User: Which surface of the target, a DUF3883 domain-containing protein, does this antibody Fv cover?

Target: SENESNFGFPDYETRKKIEDAAVAYVRQHYQGLGYRVDSKETQNVGYDLEVADSSTGEIVGRVEVKGTSQQVPAFYITRNERSSAQVLDAWKLAIVTNAIDEPTMQILSADEMEAAFEFTEIAWRCLPR

Starting Fv: VH: EVQLVESGGGVVQPGGSLRLSCAVSGFTLSSSAMHWVRQAPGKGLDWVSLITKGRGNTYYADSVKGRFTISRDSSKNSLYLQMNSLRTEDTALYYCAKDTLSVDSSGGTSRPIWGQGTMVTVSS VL: DIQMTQSPSSLSASVGDRVTITCRASQSIGSRLNWYQQKPGKAPKLLIYVASNLLSGVPSRFSGSGSGTDFTLTISSLQPEDFATYYCQQWDGYYWTFGPGTKVDIK

Predicted complex (target, then binder):
């Protein structure tokens, strides 16, 4: 039979591993530059990492991290994340491609994200009338 | 230094119109989301409107939707609130505000910035 | 629409007292909550962002806690300059909602 790794998209466990690797890569990038990096991943605030100047405590980045094991930087973004991009200062998108192997990273502003990608809606909020 | 200075307030009769201005210095207006927030005398804070950074999409509180229009003019680095069909309940001190945390154009403080407000009184 | 309530609406306390102000959202907002202080005649001033993060330059006697629907602002030892009205504020996408405020009077 064919190798199972060649059929379709990664399962949940594999997606989680990719996401964790991507977040760690971006965290290490900013920590290596001397910034304080705090996780906001579980707080539903529209970004994953808060990057601050270590001496002043001032926020210099509100970073949403998107990781993929592939070379093509395609990702899914929630409505909360996309709206946060439009309203939060210092919001950035960090895209980590080849996240498990030889990761590479692009960091984009909200304007650069909107210019570089085509957005296709894939979910609807359904409310009773 | 980032500064927001509101102007254009005054006394107007119900049904009238008024245009508020917010002169911005110390950052590029289109690089930040901007809000209008009002406060009736002796009352709490009441969010009015938002214009997003970049493309400038606009959003409004239900109480002002269809009557108020937020806009900006990058050449004058100014934010505006056009208020039409004014009602007595629109009487308030109107603030312009930059989002809760921001980075100024000089790479300085990521502090929210509010102006000092301009007073609008709607009375017959 | 998300409704915000605050308790108490007002209080009086002595210098040195521990003061606790609560804020409740009508539905879960995660940690998307800020606390503002406003003194008479002045614009509101941010104290705490994302529920618990103290803004640089704000005295350490201020702290915030909570997530989901219930949030608390605490002043560990009230000072004369803390006489003010305190507002919680949430954001949901593009919209802000303020709580009705809690007035703190110093005896």
């Amino acid at each position: 039979s064919e190798n199972e790794s060649n059929f379709g998209f990664p399962d949940y466990e594999t997606r989680k591993k990719i996401e964790d690797a991507a977040v760690a890569y971006v965290r290490q990038h900013y920590q290596g530059l001397g910034y304080r990096v705090d996780s906001k991943e579980t707080q539903n605030v529209g970004y994953d990492l808060e990057v601050a100047d270590s001496s002043t405590g001032e926020i210099v980045g509100r970073v949403e991290v998107k990781g993929t094991s592939q070379q093509v930087p395609a990702f899914y973004i929630t409505r909360n994340e996309r709206s946060s991009a439009q309203v939060l200062d210092a919001w950035k998108l960090a895209i980590v491609t080849n996240a498990i192997d030889e990761p590479t990273m692009q960091i984009l502003s909200a304007d650069e994200m909107e210019a570089a990608f085509e957005f296709t809606e894939i979910a609807w909020r359904c409310l009773p009338r | 230094e980032v500064q927001l200075v509101e102007s254009g307030g005054g006394v107007v009769q119900p049904g009238g119109s008024l245009r508020l201005s917010c002169a911005v210095s110390g950052f590029t207006l289109s690089s930040s989301a901007m809000h209008w927030v009002r406060q009736a005398p002796g009352k709490g804070l009441d969010w009015v409107s938002l214009i997003t950074k970049g493309r400038g999409n606009t959003y409004y509180a239900d109480s002002v939707k269809g009557r108020f229009t937020i806009s900006r003019d990058s050449s004058k680095n100014s934010l505006y609130l056009q208020m039409n069909s004014l009602r007595t309940e629109d009487t308030a001190l109107y603030y312009c505000a930059k989002d809760t945390l921001s980075v100024d154009s000089s790479g300085g403080t990521s502090r929210p910035i509010w102006g000092q407000g301009t007073m609008v009184t709607v009375s017959s | 629409d998300i409704q915000m309530t605050q308790s108490p609406s007002s209080l009086s306390a002595s210098v040195g007292d521990r003061v606790t102000i609560t804020c409740r959202a009508s539905q879960s907002i995660g940690s998307r909550l800020n606390w503002y202080q406003q003194k008479p005649g002045k614009a509101p001033k941010l104290l705490i962002y994302v529920a618990s993060n103290l803004l640089s330059g704000v005295p350490s006697r201020f702290s915030g806690s909570g997530s989901g629907t219930d949030f608390t602002l605490t002043i560990s030892s009230l000072q004369p300059e803390d006489f003010a009205t305190y507002y919680c504020q949430q954001w949901d996408g593009y919209y802000w909602t303020f709580g009705p405020g809690t007035k703190v009077d110093i005896k």

Advisor: The heavy chain (H:) covers a helix bearing Gln86 and Val87 and the following loop with Asp89. The light chain (L:) reaches that helix, the Gln43 to Val45 loop, Glu50 and Ile59. Unprefixed residues belong to the target, and numbering is sequential along each chain, not by an antibody scheme. All structures and binding effects here are computed, not measured. Each variant is compared with the parent sequence, the best so far, which only an improvement replaces.

User: What does H:Thr109Leu do? This CDR-H3 threonine has no steady target contact.

Advisor: The change is computed to be unfavorable. The Fv no longer has a reliable placement on the target, which the contacts do not explain.

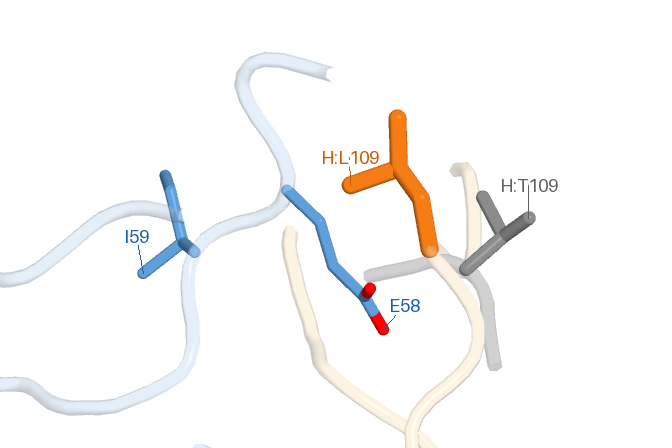
H:Thr109Leu near Glu58 and Ile59, with the old side chain gray, the new one orange and target residues blue. Only one of the repeated predictions is pictured each time, with dashes for its possible hydrogen bonds; the text follows the consensus of the predictions, so the two can differ.

User: In CDR-H1, H:Ala33 rests against Val87. What about H:Ala33Phe?

Advisor: Phenylalanine is computed to be unfavorable, and the binding mode becomes uncertain. A ring may be too bulky where a methyl group already reaches the helix.

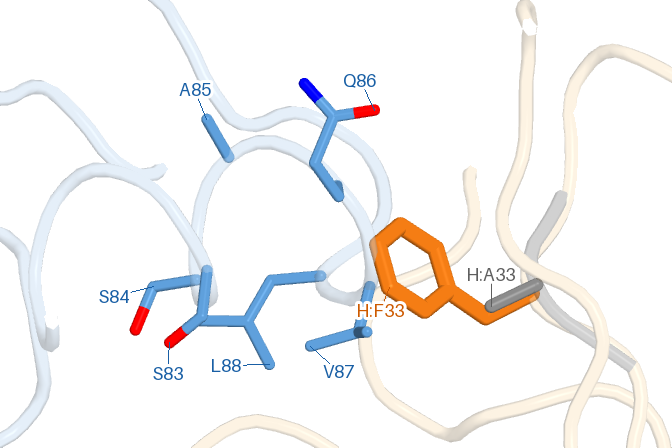
H:Ala33Phe overlaid on the parent pose, beside target residues Ser83 to Leu88.

User: And H:Gly108Thr, at a CDR-H3 position with no lasting target contact?

Advisor: It is computed to be unfavorable, with no dependable pose. Threonine branches close to the backbone and might restrict the loop's shape.

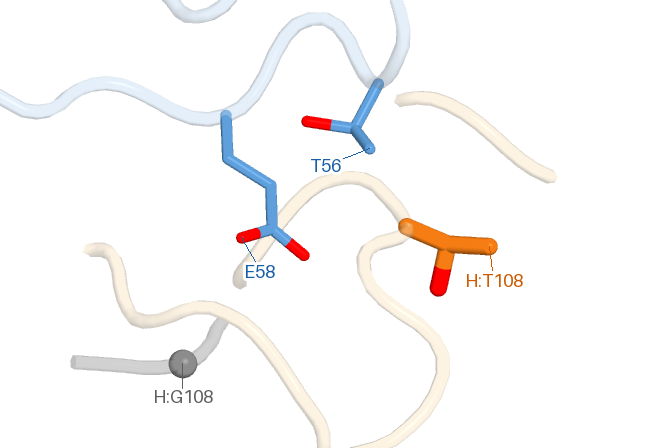
H:Gly108Thr overlaid on the parent pose, near Thr56 and Glu58.

User: Framework residue L:Tyr49 hydrogen-bonds to Glu50 and lies against Ile59, while L:Gly93 in CDR-L3 grazes Ser83 and Val87. How do L:Tyr49Met and L:Gly93Asp fare together?

Advisor: The pair is computed to be unfavorable and leaves the docking unresolved. Methionine lacks the hydrogen-bonding hydroxyl, and aspartate brings charge near a hydrophobic valine. Either could be responsible.

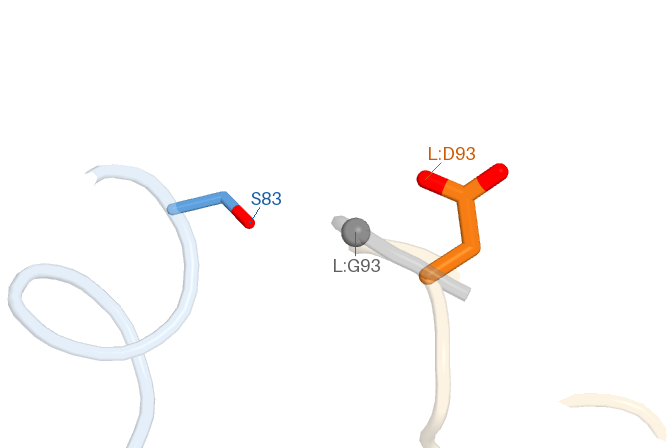
L:Gly93Asp overlaid on the parent pose, beside Ser83.

User: What about H:Ala33Ser with H:Arg55Pro? The alanine touches Val87, and the CDR-H2 arginine only brushes Glu114.

Advisor: Together they are computed to be unfavorable, and no clear pose emerges. Serine puts a polar group by Val87, while proline constrains the backbone and removes its NH. Their effects cannot be separated.

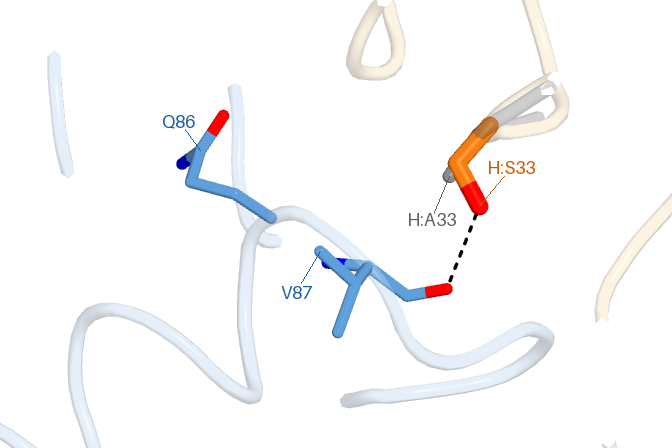
H:Ala33Ser beside Gln86 and Val87.

User: L:Arg32 in CDR-L1 contacts Asn44 and Val45 and hydrogen-bonds to the Asn44 backbone. What happens with L:Arg32Met?

Advisor: The effect is computed to be unfavorable. The Fv's position becomes doubtful, perhaps because methionine keeps a long side chain but cannot donate that hydrogen bond.

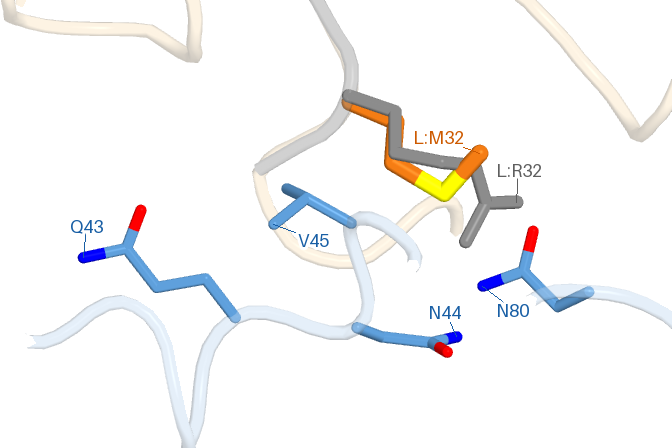
L:Arg32Met overlaid on the parent pose, near Gln43, Asn44, Val45 and Asn80.

User: L:Tyr94 in CDR-L3 lies over Ser83 and Val87. How does L:Tyr94Glu compare?

Advisor: Glutamate is computed to be unfavorable, without a trustworthy pose. A carboxylate is costly to bury and probably a poor substitute for a ring covering valine.

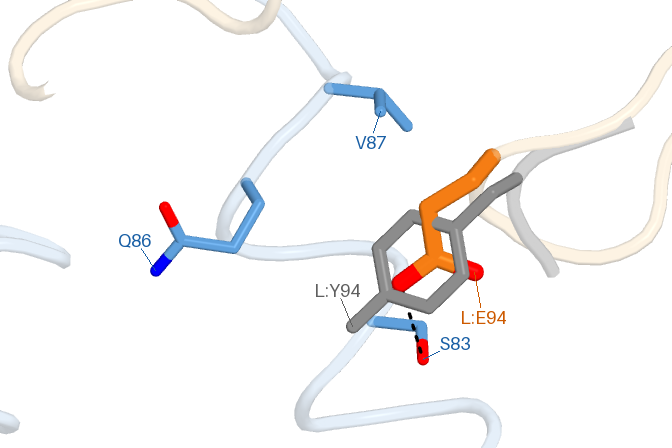
L:Tyr94Glu beside Ser83, Gln86 and Val87.

User: H:Lys53 in CDR-H2 rests on Gln86, makes a backbone-to-backbone hydrogen bond with it, and also bonds to the Leu88 backbone. What does H:Lys53Tyr do?

Advisor: This variant is computed to be unfavorable, and its placement is unsettled. A flexible amine can reach the carbonyls exposed at a helix end, which a stiff ring probably does less well.

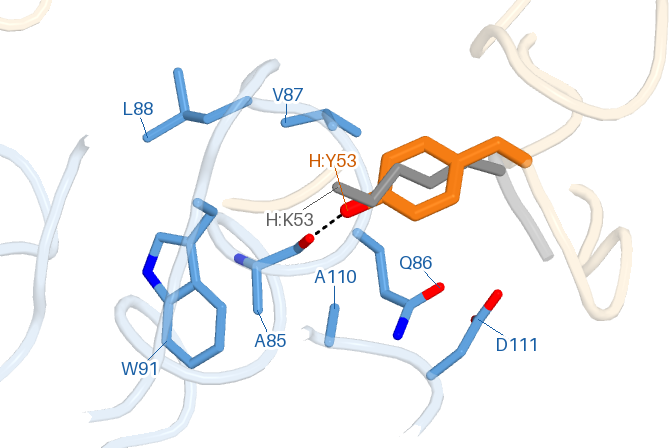
H:Lys53Tyr near target residues Ala85 to Leu88, Trp91 and Asp111.

User: What about H:Gly108Arg, where the glycine has no steady partner?

Advisor: That is computed to be about neutral, so the parent sequence stays. Arginine finds no steady partner either. Elsewhere, L:Val50 gains contact with Gln43, and H:Leu101 loses its backbone hydrogen bond to Arg62. Since this large residue is tolerated, threonine's difficulty seems more a matter of shape than size.

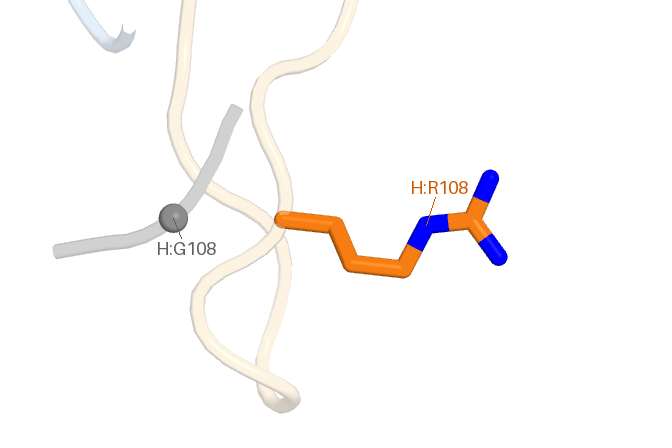
H:Gly108Arg with the old binder overlaid on the new pose and no target residue close enough to draw.

User: H:Thr100 in CDR-H3 also lacks a steady target contact. What does H:Thr100Ser do?

Advisor: It is computed to be strongly favorable, and this variant becomes the parent sequence. Serine has no steady contact itself, but the pose shifts. H:Lys53 settles against Leu88 and Asp89, and the H:Arg55 backbone bonds to Asp111. Hydrogen bonds are lost between H:Lys53 and Leu88, H:Leu101 and Arg62, and L:Ser31 and Gln43. Removing a methyl group may let the loop adopt a shape that reseats the Fv.

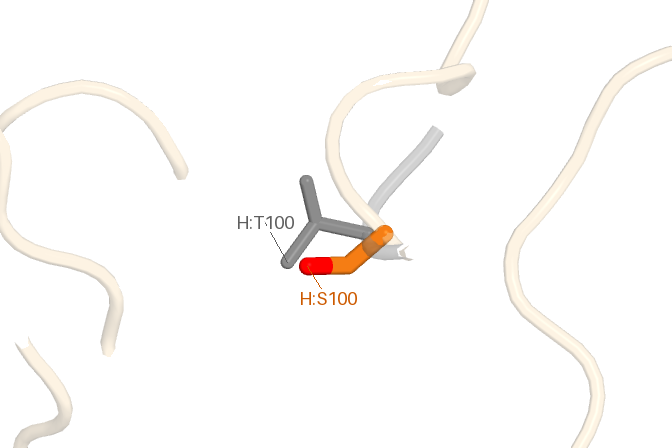
H:Thr100Ser with the old binder overlaid on the new pose and no target residue close enough to draw.

User: Its neighbor H:Asp99 now sits against Val87. How does H:Asp99Asn fare?

Advisor: Despite the similar shape, asparagine is computed to be strongly unfavorable. It hydrogen-bonds to the Val87 backbone, but the pose moves. H:Lys53 regains its Leu88 bond and leaves Asp89, while H:Arg55 loses its backbone bond and packing with Asp111. The aspartate's charge may help hold the loop in place.

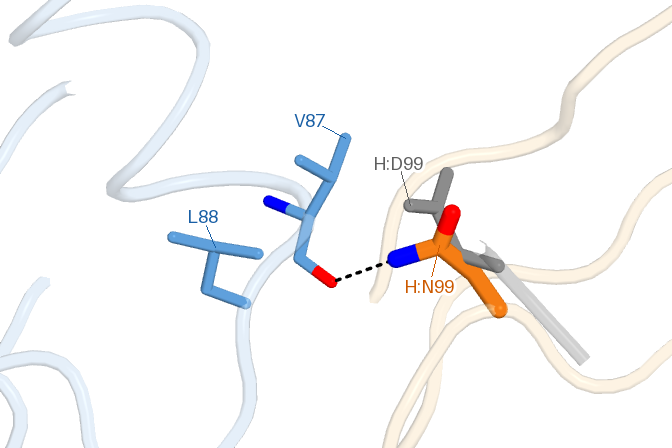
H:Asp99Asn beside Val87 and Leu88.

User: H:Asp104 in CDR-H3 touches Ile59 and lies near the like charge of Glu50. What about H:Asp104Ser?

Advisor: On this parent sequence, the change is computed to be strongly unfavorable. Serine makes no steady contact, and the Fv shifts, again losing the H:Lys53 contact with Asp89 and the H:Arg55 backbone bond to Asp111. Any relief of repulsion seems outweighed here by the altered pose.

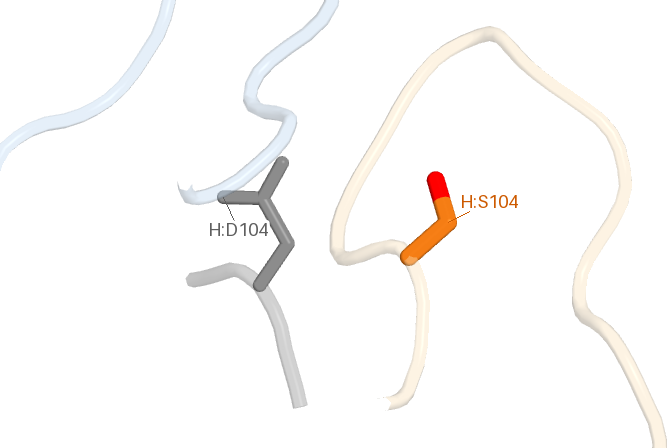
H:Asp104Ser with the old binder overlaid on the new pose and no target residue close enough to draw.

User: Next door, H:Val103 just grazes Arg62. What does H:Val103Lys do?

Advisor: Here lysine is computed to be unfavorable. It only brushes Glu58, without a salt bridge. The pose shifts, restoring L:Ser31 contacts with Gln43 but giving up those same links to Asp89 and Asp111, apparently a poor trade.

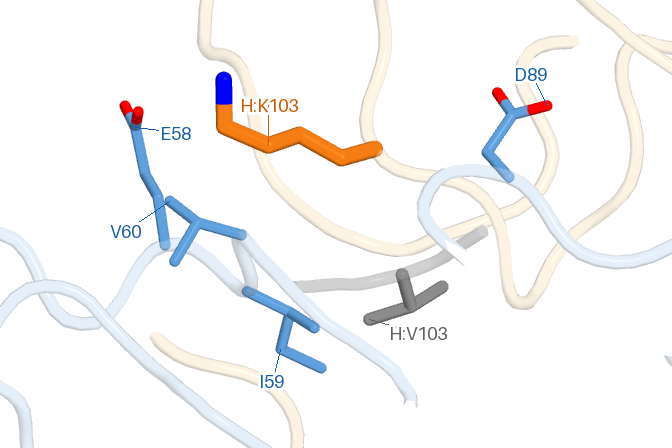
H:Val103Lys with the old binder overlaid on the new pose, near Glu58, Ile59, Val60 and Asp89.

User: And H:Val103Lys with H:Thr109Leu? The valine is marginally in touch with Arg62, and the threonine has no steady contact.

Advisor: This combination is computed to be strongly unfavorable. Lysine lies against Glu58 and leucine against Gly57, but in the shifted pose H:Lys53 loses its packing with Leu88 and Asp89, and H:Arg55 its backbone bond to Asp111. The drop exceeds that for lysine alone, suggesting that leucine again carries a cost.

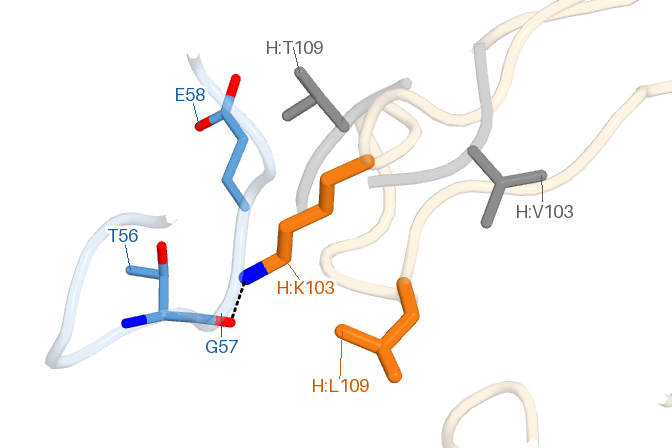
H:Val103Lys and H:Thr109Leu with the old binder overlaid on the new pose, near Thr56, Gly57 and Glu58.

User: H:Arg55 has a salt bridge, a backbone bond and packing with Asp111. H:Ser102 in CDR-H3 nestles against Asp89 and hydrogen-bonds to it and to Arg62. What about H:Arg55Asn with H:Ser102Asp?

Advisor: The pair is computed to be strongly unfavorable, leaving no credible pose. Asparagine cannot form the salt bridge, and aspartate would put a negative charge beside Asp89. Both plausibly suit this acidic surface poorly, though neither is tried alone.

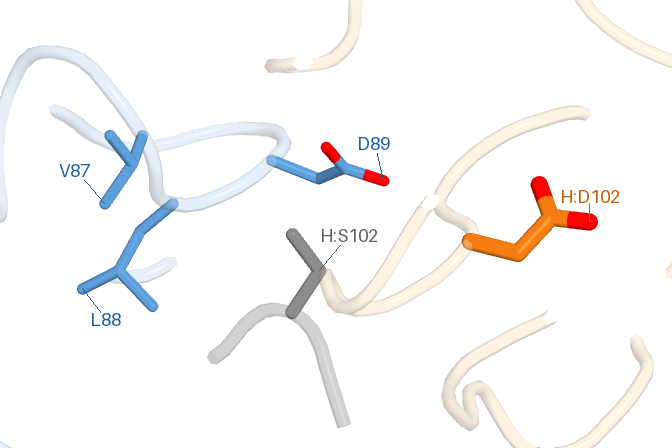
H:Ser102Asp overlaid on the parent pose, near Val87, Leu88 and Asp89.

User: How does H:Asp104Ser fare with H:Arg111Phe? The aspartate touches Ile59 near Glu50, and the CDR-H3 arginine has no steady target contact.

Advisor: Together they are computed to be favorable, and both enter the parent sequence. Serine lightly touches Ile59 and Arg62, while phenylalanine makes no steady contact. H:Ser100 now packs and hydrogen-bonds with Asp89, where H:Ser102 loses contacts. Because H:Asp104Ser alone does badly, phenylalanine makes the difference in its company, perhaps by reshaping the loop. Its effect alone is unknown.

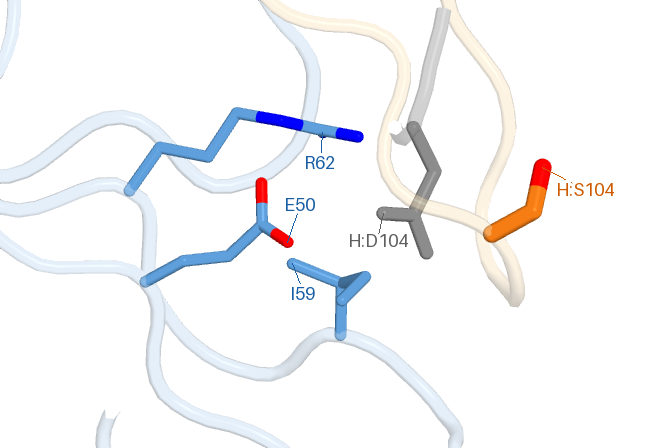
H:Asp104Ser near Glu50, Ile59 and Arg62.

User: H:Val103 now skims Gly57, Glu58 and Ile59. What does H:Val103Lys do on this parent sequence?

Advisor: This time it is computed to be favorable, and it is kept. Lysine hydrogen-bonds to the Thr56 backbone and rests on Gly57, although H:Ser100 loses one bond to Asp89. The two changes just adopted probably position the loop so that lysine can reach a partner it previously missed.

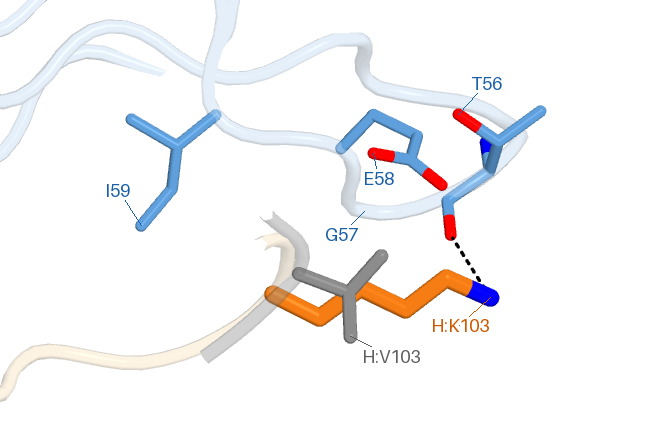
H:Val103Lys beside Thr56, Gly57, Glu58 and Ile59.

User: Which design is best overall?

Advisor: That latest variant, which carries H:Thr100Ser, H:Val103Lys, H:Asp104Ser and H:Arg111Phe, all in CDR-H3. It is computed to be far more favorable than the start, with a confidently modelled interface.

Final Fv: VH: EVQLVESGGGVVQPGGSLRLSCAVSGFTLSSSAMHWVRQAPGKGLDWVSLITKGRGNTYYADSVKGRFTISRDSSKNSLYLQMNSLRTEDTALYYCAKDSLSKSSSGGTSFPIWGQGTMVTVSS VL: DIQMTQSPSSLSASVGDRVTITCRASQSIGSRLNWYQQKPGKAPKLLIYVASNLLSGVPSRFSGSGSGTDFTLTISSLQPEDFATYYCQQWDGYYWTFGPGTKVDIK

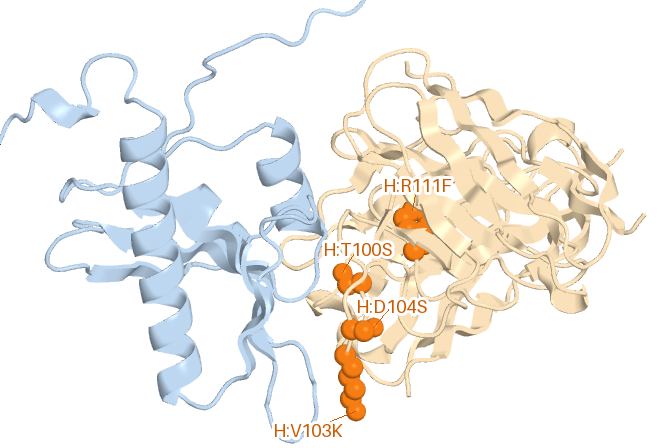
The final complex, with the target pale blue, the binder pale orange and the changed side chains as orange spheres.

User: What does this target want from a binder?

Advisor: The predictions favor small or aromatic cover for the helix around Val87, from H:Ala33 and L:Tyr94, with H:Asp99 and H:Thr109 alongside. They favor positive charges and hydrogen-bond donors at the acidic residues: H:Lys98, H:Ser32 and H:Ser100 at Asp89, and H:Arg55 at Asp111. Flexible lysines suit exposed backbone, with H:Lys53 at the helix end and H:Lys103 at Thr56. In the final model, the light chain adds L:Tyr49 and L:Val50 against Val45, L:Arg32 against Asn80, and a salt bridge from L:Asp92 to Arg79.

The predictions disfavor bulky rings at H:33 and H:53, glutamate at L:94, methionine at L:32, asparagine at H:99, threonine at H:108 and leucine at H:109. An acid at H:102 is suspect, though seen only in a pair. Above all, they favor treating CDR-H3 as a unit: residues without target contacts can matter greatly, and H:Ser104 and H:Lys103 appear in improved designs only alongside H:Phe111.